Substitutions in a minibinder designed against a Flavobacterium protein

The target was a carboxypeptidase regulatory-like domain-containing protein from Flavobacterium.

Target sequence: MFSFLFLSAEKTYSQTKTLLGIVSDSLNTPLENANVLAKSLTEKPAIKFAIADNKGRFKIELQKGVPYEISVSYIGYKEQIFKLDGISCPENLNFKL

Starting binder sequence: MEEEFEVVDPEDAEFFYKLFKNLEKALEKLLKKSKLSKKQRQRIMRRAFRPLLKEMREYQKKKN

Co-folded model of the target and the binder:
């Protein structure tokens, strides 16, 4: 029985949820290379960074029950920010810039 | 899913978040003077950030 060493293993969070998203313009053209930043809205914030692929898709692993602020940016477009409250966590988001 | 990356230390997270936003704004102003398309400019933006992302990953590894 390892009392201490495997309290660290409890940091292995199987309690994450995958957020899938698509970034496109008003003509539904995928915005490849869009920046996606997720910042946890907790006392000890963490950030996650993702980049949209050639079909505008991105994927971020979020902790369940944790609120986040998702920032999507692409040069020449107004930054869009979406807040997740951690209660209604959607599996998919579509950002149209 | 390239370049997915997490910063968990709260002071580092705040610092890198602000650094990202400030560099993005500065680079956008420079690229706005070019005649490149938005797609080309965003590709340059991504490539300019690549060394920063690498440094942030290496920094996080050393904190362990």
């Amino acid at each position: 029985m390892f009392s201490f060493l495997f309290l660290s293993a409890e940091k292995t969070y199987s309690q994450t949820k995958t957020l899938l998203g698509i970034v496109s313009d008003s003509l539904n053209t995928p915005l490849e290379n869009a920046n996606v930043l997720a910042k946890s809205l907790t006392e000890k914030p963490a950030i996650k960074f993702a980049i949209a692929d050639n079909k505008g898709r991105f994927k971020i692993e979020l902790q369940k029950g944790v609120p986040y602020e998702i920032s999507v940016s692409y040069i020449g477009y107004k930054e869009q920010i979406f807040k997740l409250d951690g209660i209604s966590c959607p599996e998919n988001l579509n950002f149209k810039l | 899913m390239e370049e997915e990356f997490e910063v968990v230390d709260p002071e580092d997270a705040e610092f890198f978040y602000k650094l990202f936003k400030n560099l993005e704004k500065a680079l956008e102003k420079l690229l706005k003077k070019s005649k490149l398309s938005k797609k080309q400019r965003q590709r340059i933006m991504r490539r300019a950030f690549r060394p920063l992302l690498k440094e942030m990953r290496e920094y996080q590894k050393k904190k362990n």

All structures and outcomes described here were computed, with each design assessed at its predicted interface, and none was measured.

The first design carried Met1→Ser, and its predicted binding was stronger than that of the starting binder. Met1, at the binder's N-terminus, had rested against target Lys59, whereas serine made no lasting contact. Elsewhere, binder Leu27 reached target Ile75, and binder Lys38 left target Gly76 and Tyr77 for a salt bridge with target Asp25. The gain may have come from these indirect adjustments. Ser1 was carried forward.

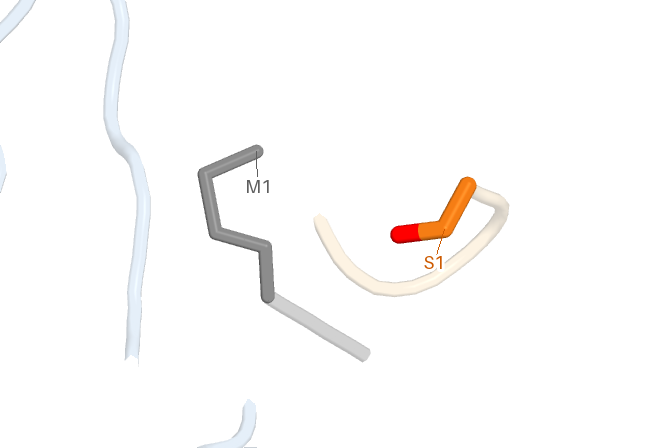
Met1→Ser with the earlier binder overlaid on the new pose, the old side chain gray and the new one orange; target residues are blue in close-ups, but none is near enough to appear here. Each close-up shows one of several predicted models, with close polar atoms joined by dashes; a bond that most other predictions lack is treated as absent in the text.

Gln42→Val/Arg46→His, in the binder's second helix, made predicted binding much weaker. Gln42 had hydrogen-bonded to target Glu32 and Tyr74, while Arg46 formed a salt bridge with Glu32. Valine only packed against target Tyr74 and Ile75, and histidine kept just the contact with target Asn33. The shorter side chains probably left this polar patch without partners. Neither was retained.

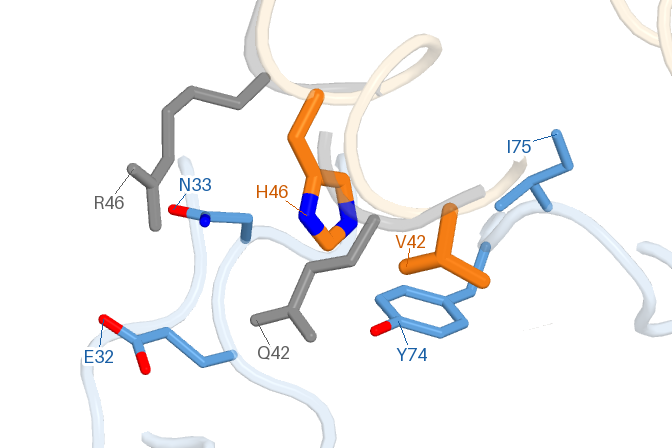
Gln42→Val/Arg46→His near target Glu32, Asn33, Tyr74 and Ile75, with the earlier binder overlaid on the new pose.

With Phe5→Leu/Lys21→Arg, predicted affinity was higher. Position 5 lay in the binder's short strand, where leucine preserved the backbone hydrogen bond to target Phe49 but gave up side-chain packing against it. In the first helix, Arg21 reproduced lysine's hydrogen bond to target Ser71 and salt bridge to target Glu79. Arginine's broad charged group may suit these partners, but the contacts did not single out either substitution. This became the best design so far.

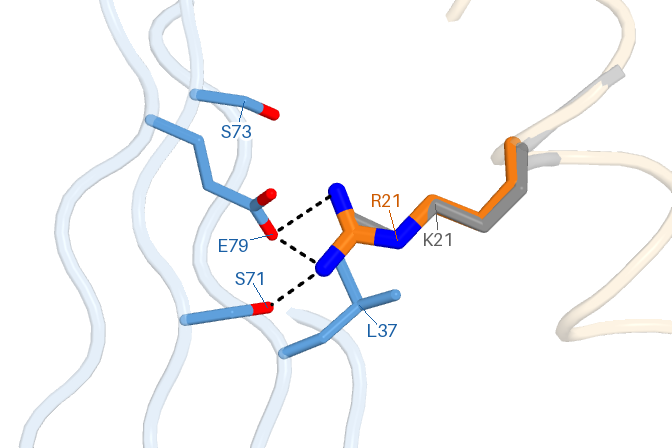
Lys21→Arg beside target Leu37, Ser71, Ser73 and Glu79.

Arg21→Val/Arg41→Tyr gave far lower predicted affinity, and the binder could not be placed on the target with confidence. Valine could not supply the charge or hydrogen bond that Arg21 had offered target Glu79 and Ser71. Tyrosine put a bulky ring where Arg41, in the second helix, had lain against target Ile75. Either could have been responsible, and both were discarded.

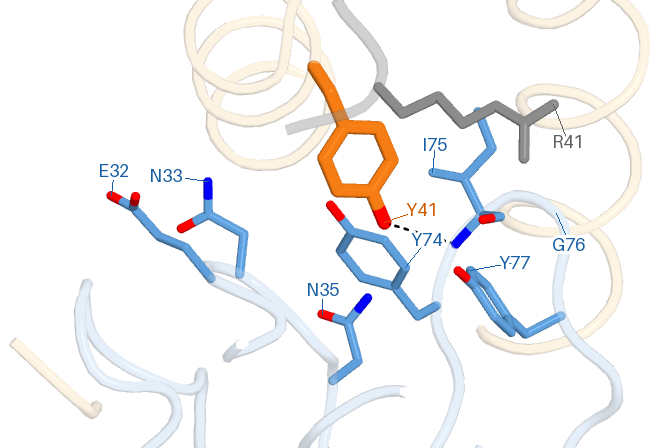
Arg41→Tyr with nearby target residues including Tyr74, Ile75, Gly76 and Tyr77.

The modelled interaction also became much weaker with Glu6→Leu/Arg21→Lys. Lys21 maintained the bonds to target Ser71 and Glu79, but Leu6, in the binder's strand, lost glutamate's salt bridge to target Lys48. The pose moved and the strand pairing slipped by one residue, so that binder residues 6 and 8 bonded to target Phe49 and Ile47 in place of residues 5 and 7. The acid may have helped hold the strand in register. The pair was dropped.

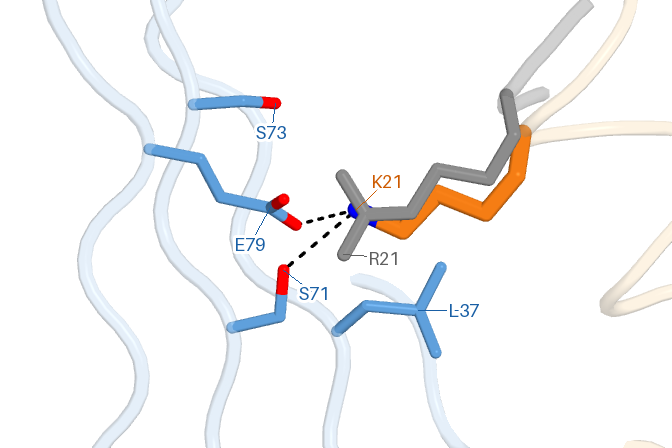
Arg21→Lys beside target Leu37, Ser71, Ser73 and Glu79.

For Arg21→Ser/Leu27→Tyr, predicted binding fell far below that of the best design so far. Serine, short and uncharged, lost the links to target Ser71 and Glu79, and tyrosine lost leucine's marginal contact with target Ile75. The binder shifted, and its first helix shed packing against target Leu37 and Ile47. Together with the valine result, this suggested that position 21 needed a long, basic side chain, although neither test isolated it. Both substitutions were set aside.

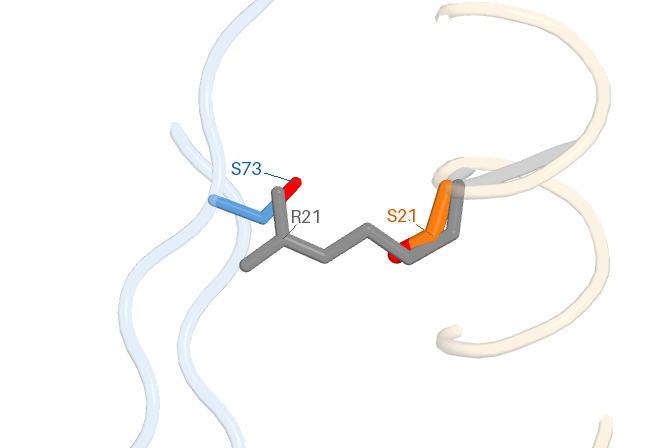
Arg21→Ser near target Ser73, with the earlier binder overlaid on the new pose.

Arg41→Lys/Gln42→Leu lowered predicted affinity sharply. Lys41 only grazed target Ile75, against which arginine had packed. Leu42 lay against target Tyr74 but lacked glutamine's hydrogen bond to that residue and its contact with target Glu32. As with valine, a hydrophobic side chain at position 42 seemed poorly matched to this partly polar site. The design was not pursued.

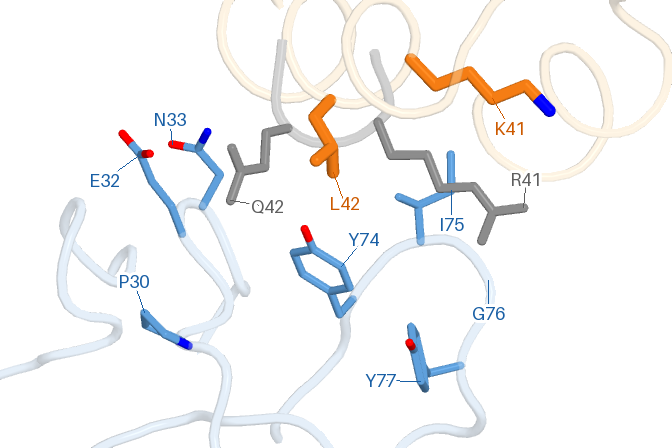
Arg41→Lys/Gln42→Leu beside target Glu32, Asn33, Tyr74 and Ile75.

Arg41→Lys/Arg50→Leu strengthened the modelled interaction. Here Lys41 packed against target Ile75 as arginine had, which pointed to Leu42 as the likelier cause of the preceding loss. Leu50, also in the second helix, surrendered hydrogen bonds to target Asn33 and Ala52 and only brushed target Ile51. Those local losses did not explain the gain, but binder Glu3, Ala13 and Phe16 acquired packing against target Ile51, Ala46 and Ile47, respectively. Both substitutions were kept.

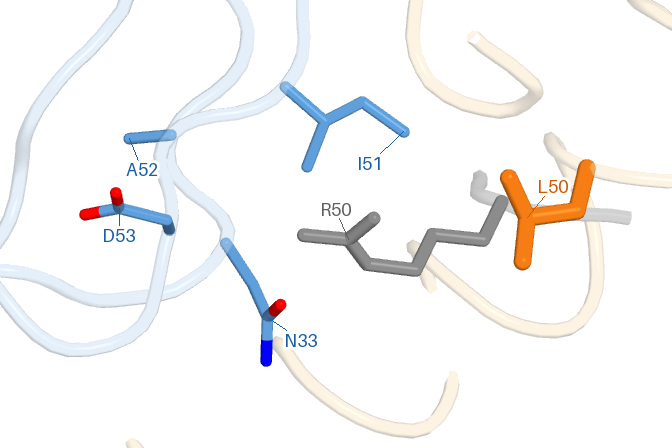
Arg50→Leu near target Asn33, Ile51, Ala52 and Asp53.

Predicted binding was far weaker with Leu5→Phe/Arg43→Ile, and no reliable placement of the binder emerged. Leu5 had been paired through its backbone with target Phe49, while Arg43, in the second helix, had been at the fringe of target Asn33. Phenylalanine had been accommodated at position 5 in earlier designs, so isoleucine, or the combination, may have been the problem. The best design so far was unchanged.

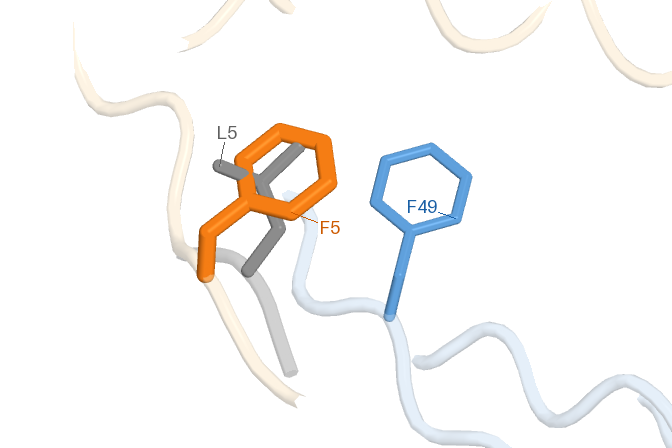
Leu5→Phe beside target Phe49.

Lys38→Pro/Lys62→Ala left predicted affinity about the same. Lys38, near the start of the second helix, had packed against target Gly76 and Tyr77, whereas proline made only glancing contact with target Tyr74 and Ile75. Binder position 62 had no steady contact in either form. The Lys38 packing therefore appeared dispensable, and the start of a helix often tolerates proline. Neither substitution was adopted.

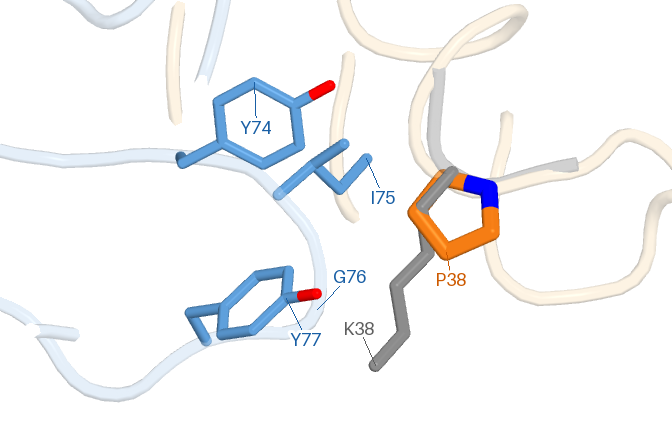
Lys38→Pro near target Tyr74, Ile75, Gly76 and Tyr77.

Leu5→Val/Glu28→Gln produced a much weaker modelled interaction. The local contacts gave little explanation: Val5 kept the backbone bond to target Phe49 and added packing, and Gln28, in the first helix, lay against target Ile75 as glutamate had. However, the packing gained earlier by binder Glu3, Ala13 and Phe16 disappeared, and Glu3 came close to target Asp53, a potentially repulsive pairing. The design was rejected.

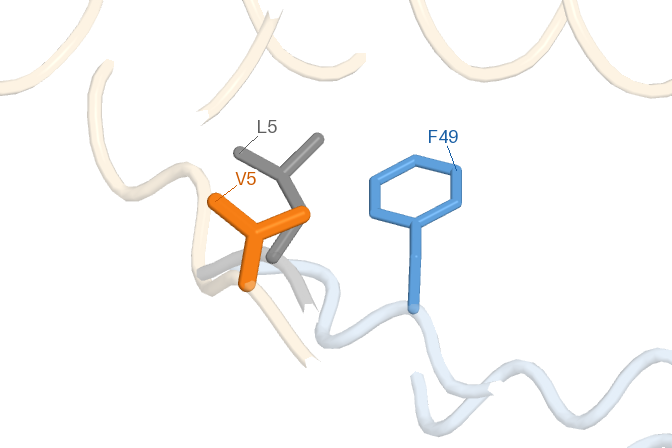
Leu5→Val beside target Phe49.

With Glu6→Gln/Phe49→Met, predicted affinity was much lower. Neutral Gln6 lost the salt bridge and packing with target Lys48, and Met49, in the second helix, lost the contact that the binder's phenylalanine had made with target Asn35. Backbone bonds from binder Glu3 and Leu5 to target Ile51 and Phe49 also vanished. Strand pairing had thus been disturbed in both designs lacking an acid at position 6, though each carried a second substitution. This pair was not kept.

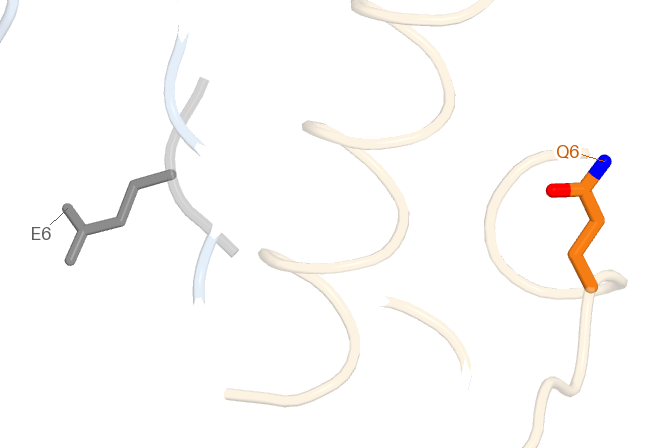
Glu6→Gln with the earlier binder overlaid on the new pose and no target residue near enough to be drawn.

Phe16→Asn/Tyr17→His weakened predicted binding. Both original rings, in the first helix, had packed against target Ile47, and Tyr17 had also covered target Leu37. Asparagine scarcely reached Ile47, and histidine retained only Leu37. Smaller, more polar side chains probably covered this hydrophobic surface less well, even though binder Val7 and Phe20 gained contact with Ile47. Phe16 and Tyr17 stayed.

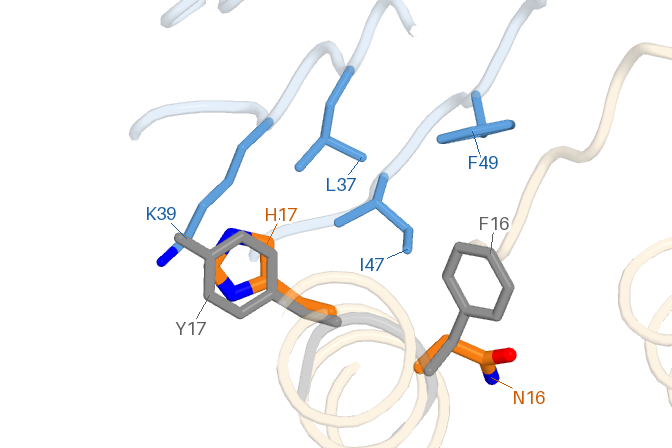
Phe16→Asn/Tyr17→His beside target Leu37, Lys39, Ile47 and Phe49.

Lys38→Pro/Glu58→Ala made no appreciable difference to predicted binding. Proline again exchanged the packing against target Gly76 and Tyr77 for slight contact with target Tyr74 and Ile75. Binder position 58, late in the second helix, did not steadily engage the target before or after. The result supported tolerance of proline at position 38, but the best design so far remained in place.

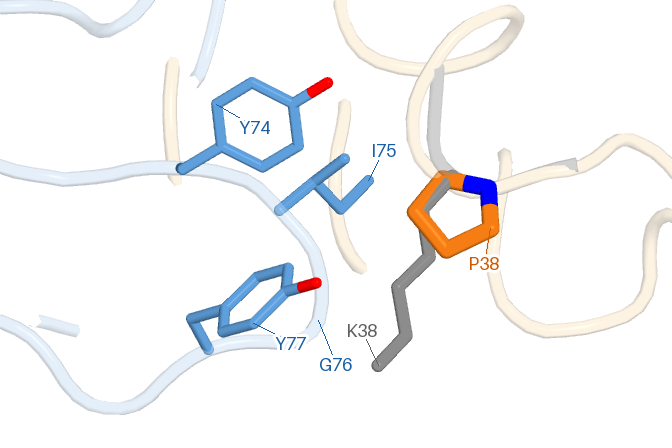
Lys38→Pro alongside target Tyr74, Ile75, Gly76 and Tyr77.

A large drop in predicted affinity followed Lys38→Glu/Leu50→Ile. Glu38 made no persistent target contact, while Ile50 packed more fully against target Ile51 than leucine had. Binder Ala13, Phe16 and Glu28 lost their packing against target Ala46, Ile47 and Ile75, respectively. Since proline had been tolerated, losing the lysine was unlikely to be the whole cause; the added negative charge or the branched Ile50 may have unsettled the fit. Neither was carried forward.

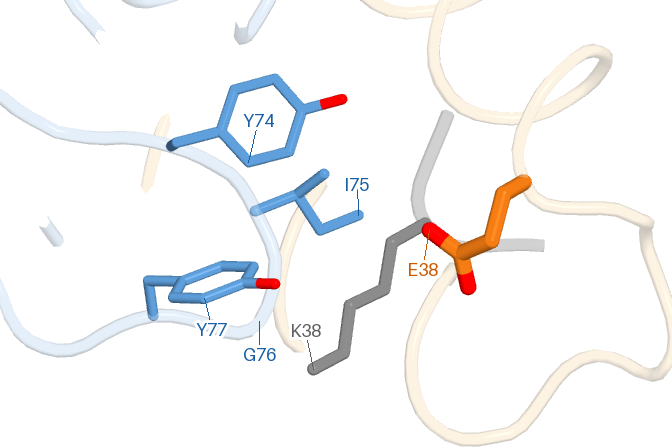
Lys38→Glu near target Tyr74, Ile75, Gly76 and Tyr77.

Glu6→Asp/Tyr59→Arg raised predicted affinity. Aspartate preserved both the salt bridge and the packing with target Lys48, consistent with charge mattering more than length at this position. Binder position 59, late in the second helix, had no steady target contact with either side chain. Binder Phe16 gained target Phe49 and binder Met45 gained target Ile75, while binder Tyr17 lost target Ile47. The substitutions' separate contributions were unresolved, and together they gave the best design so far.

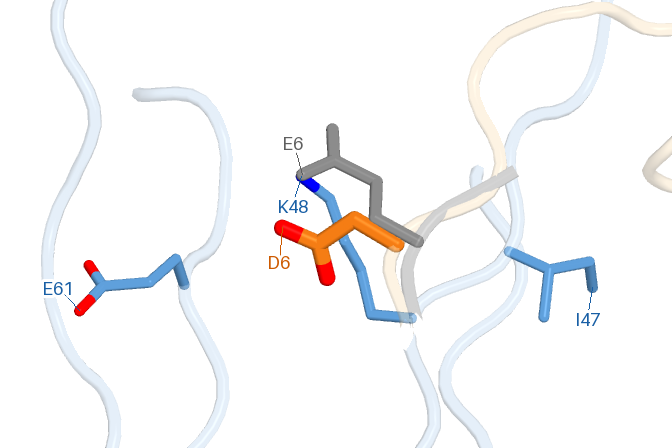
Glu6→Asp beside target Ile47, Lys48 and Glu61.

The modelled interaction was essentially unchanged by Phe49→Tyr. The binder's tyrosine packed against target Asn35 just as phenylalanine had, and its hydroxyl found no new partner. The ring appeared sufficient for this contact, and phenylalanine was retained.

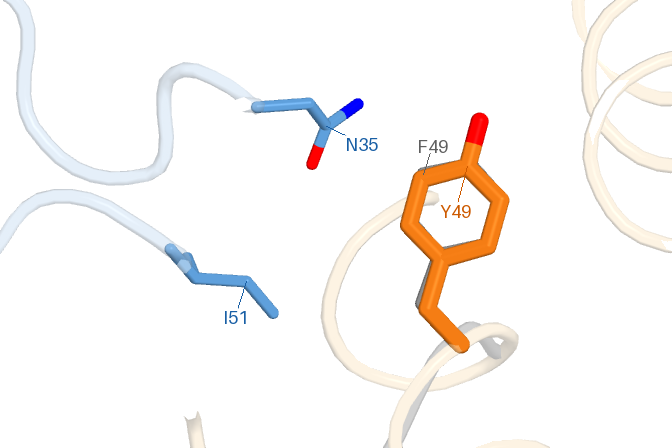
Binder Phe49→Tyr near target Asn35 and Ile51.

The best design overall combined Met1→Ser/Phe5→Leu/Glu6→Asp/Lys21→Arg/Arg41→Lys/Arg50→Leu/Tyr59→Arg. Its predicted binding was much stronger than that of the starting binder, and its interface was modelled with confidence.

Final binder sequence: SEEELDVVDPEDAEFFYKLFRNLEKALEKLLKKSKLSKKQKQRIMRRAFLPLLKEMRERQKKKN

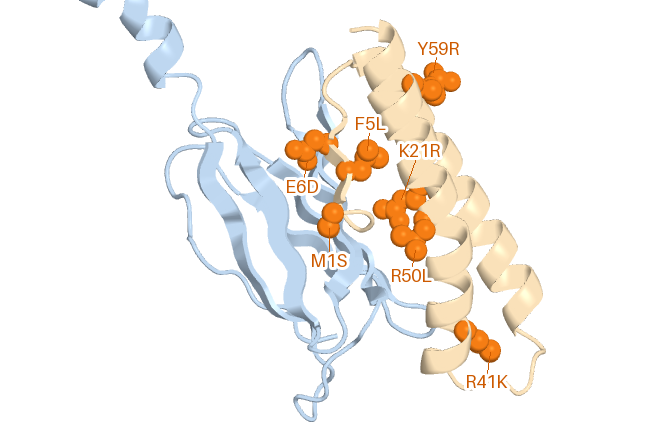
The whole final complex, with the target pale blue, the binder pale orange and the side chains that differ from the start shown as orange spheres.

For this target, the predictions favored a binder strand paired through the backbone of positions 3, 5 and 7 with target Ile51, Phe49 and Ile47, with an acid at position 6 facing target Lys48. They also favored aromatic side chains at binder positions 16, 17 and 20 over the hydrophobic surface of target Leu37, Ile47 and Phe49, and a ring at binder position 49 against target Asn35. Binder residues 28, 31, 41 and 45 surrounded target Ile75 with aliphatic portions of their side chains. The preferred polar contacts came from a long, basic residue at binder position 21 reaching target Glu79, and from binder Gln42 and Arg46 hydrogen-bonding around target Asn33 and Ile75.

The predictions argued against removing the charge at binder position 6 or 21, placing a hydrophobic residue at 42, or making 16 and 17 smaller and more polar. Binder positions 58 and 62 tolerated alanine, and 38 tolerated proline. Because most substitutions were tested in pairs, these preferences for individual positions remained inferences.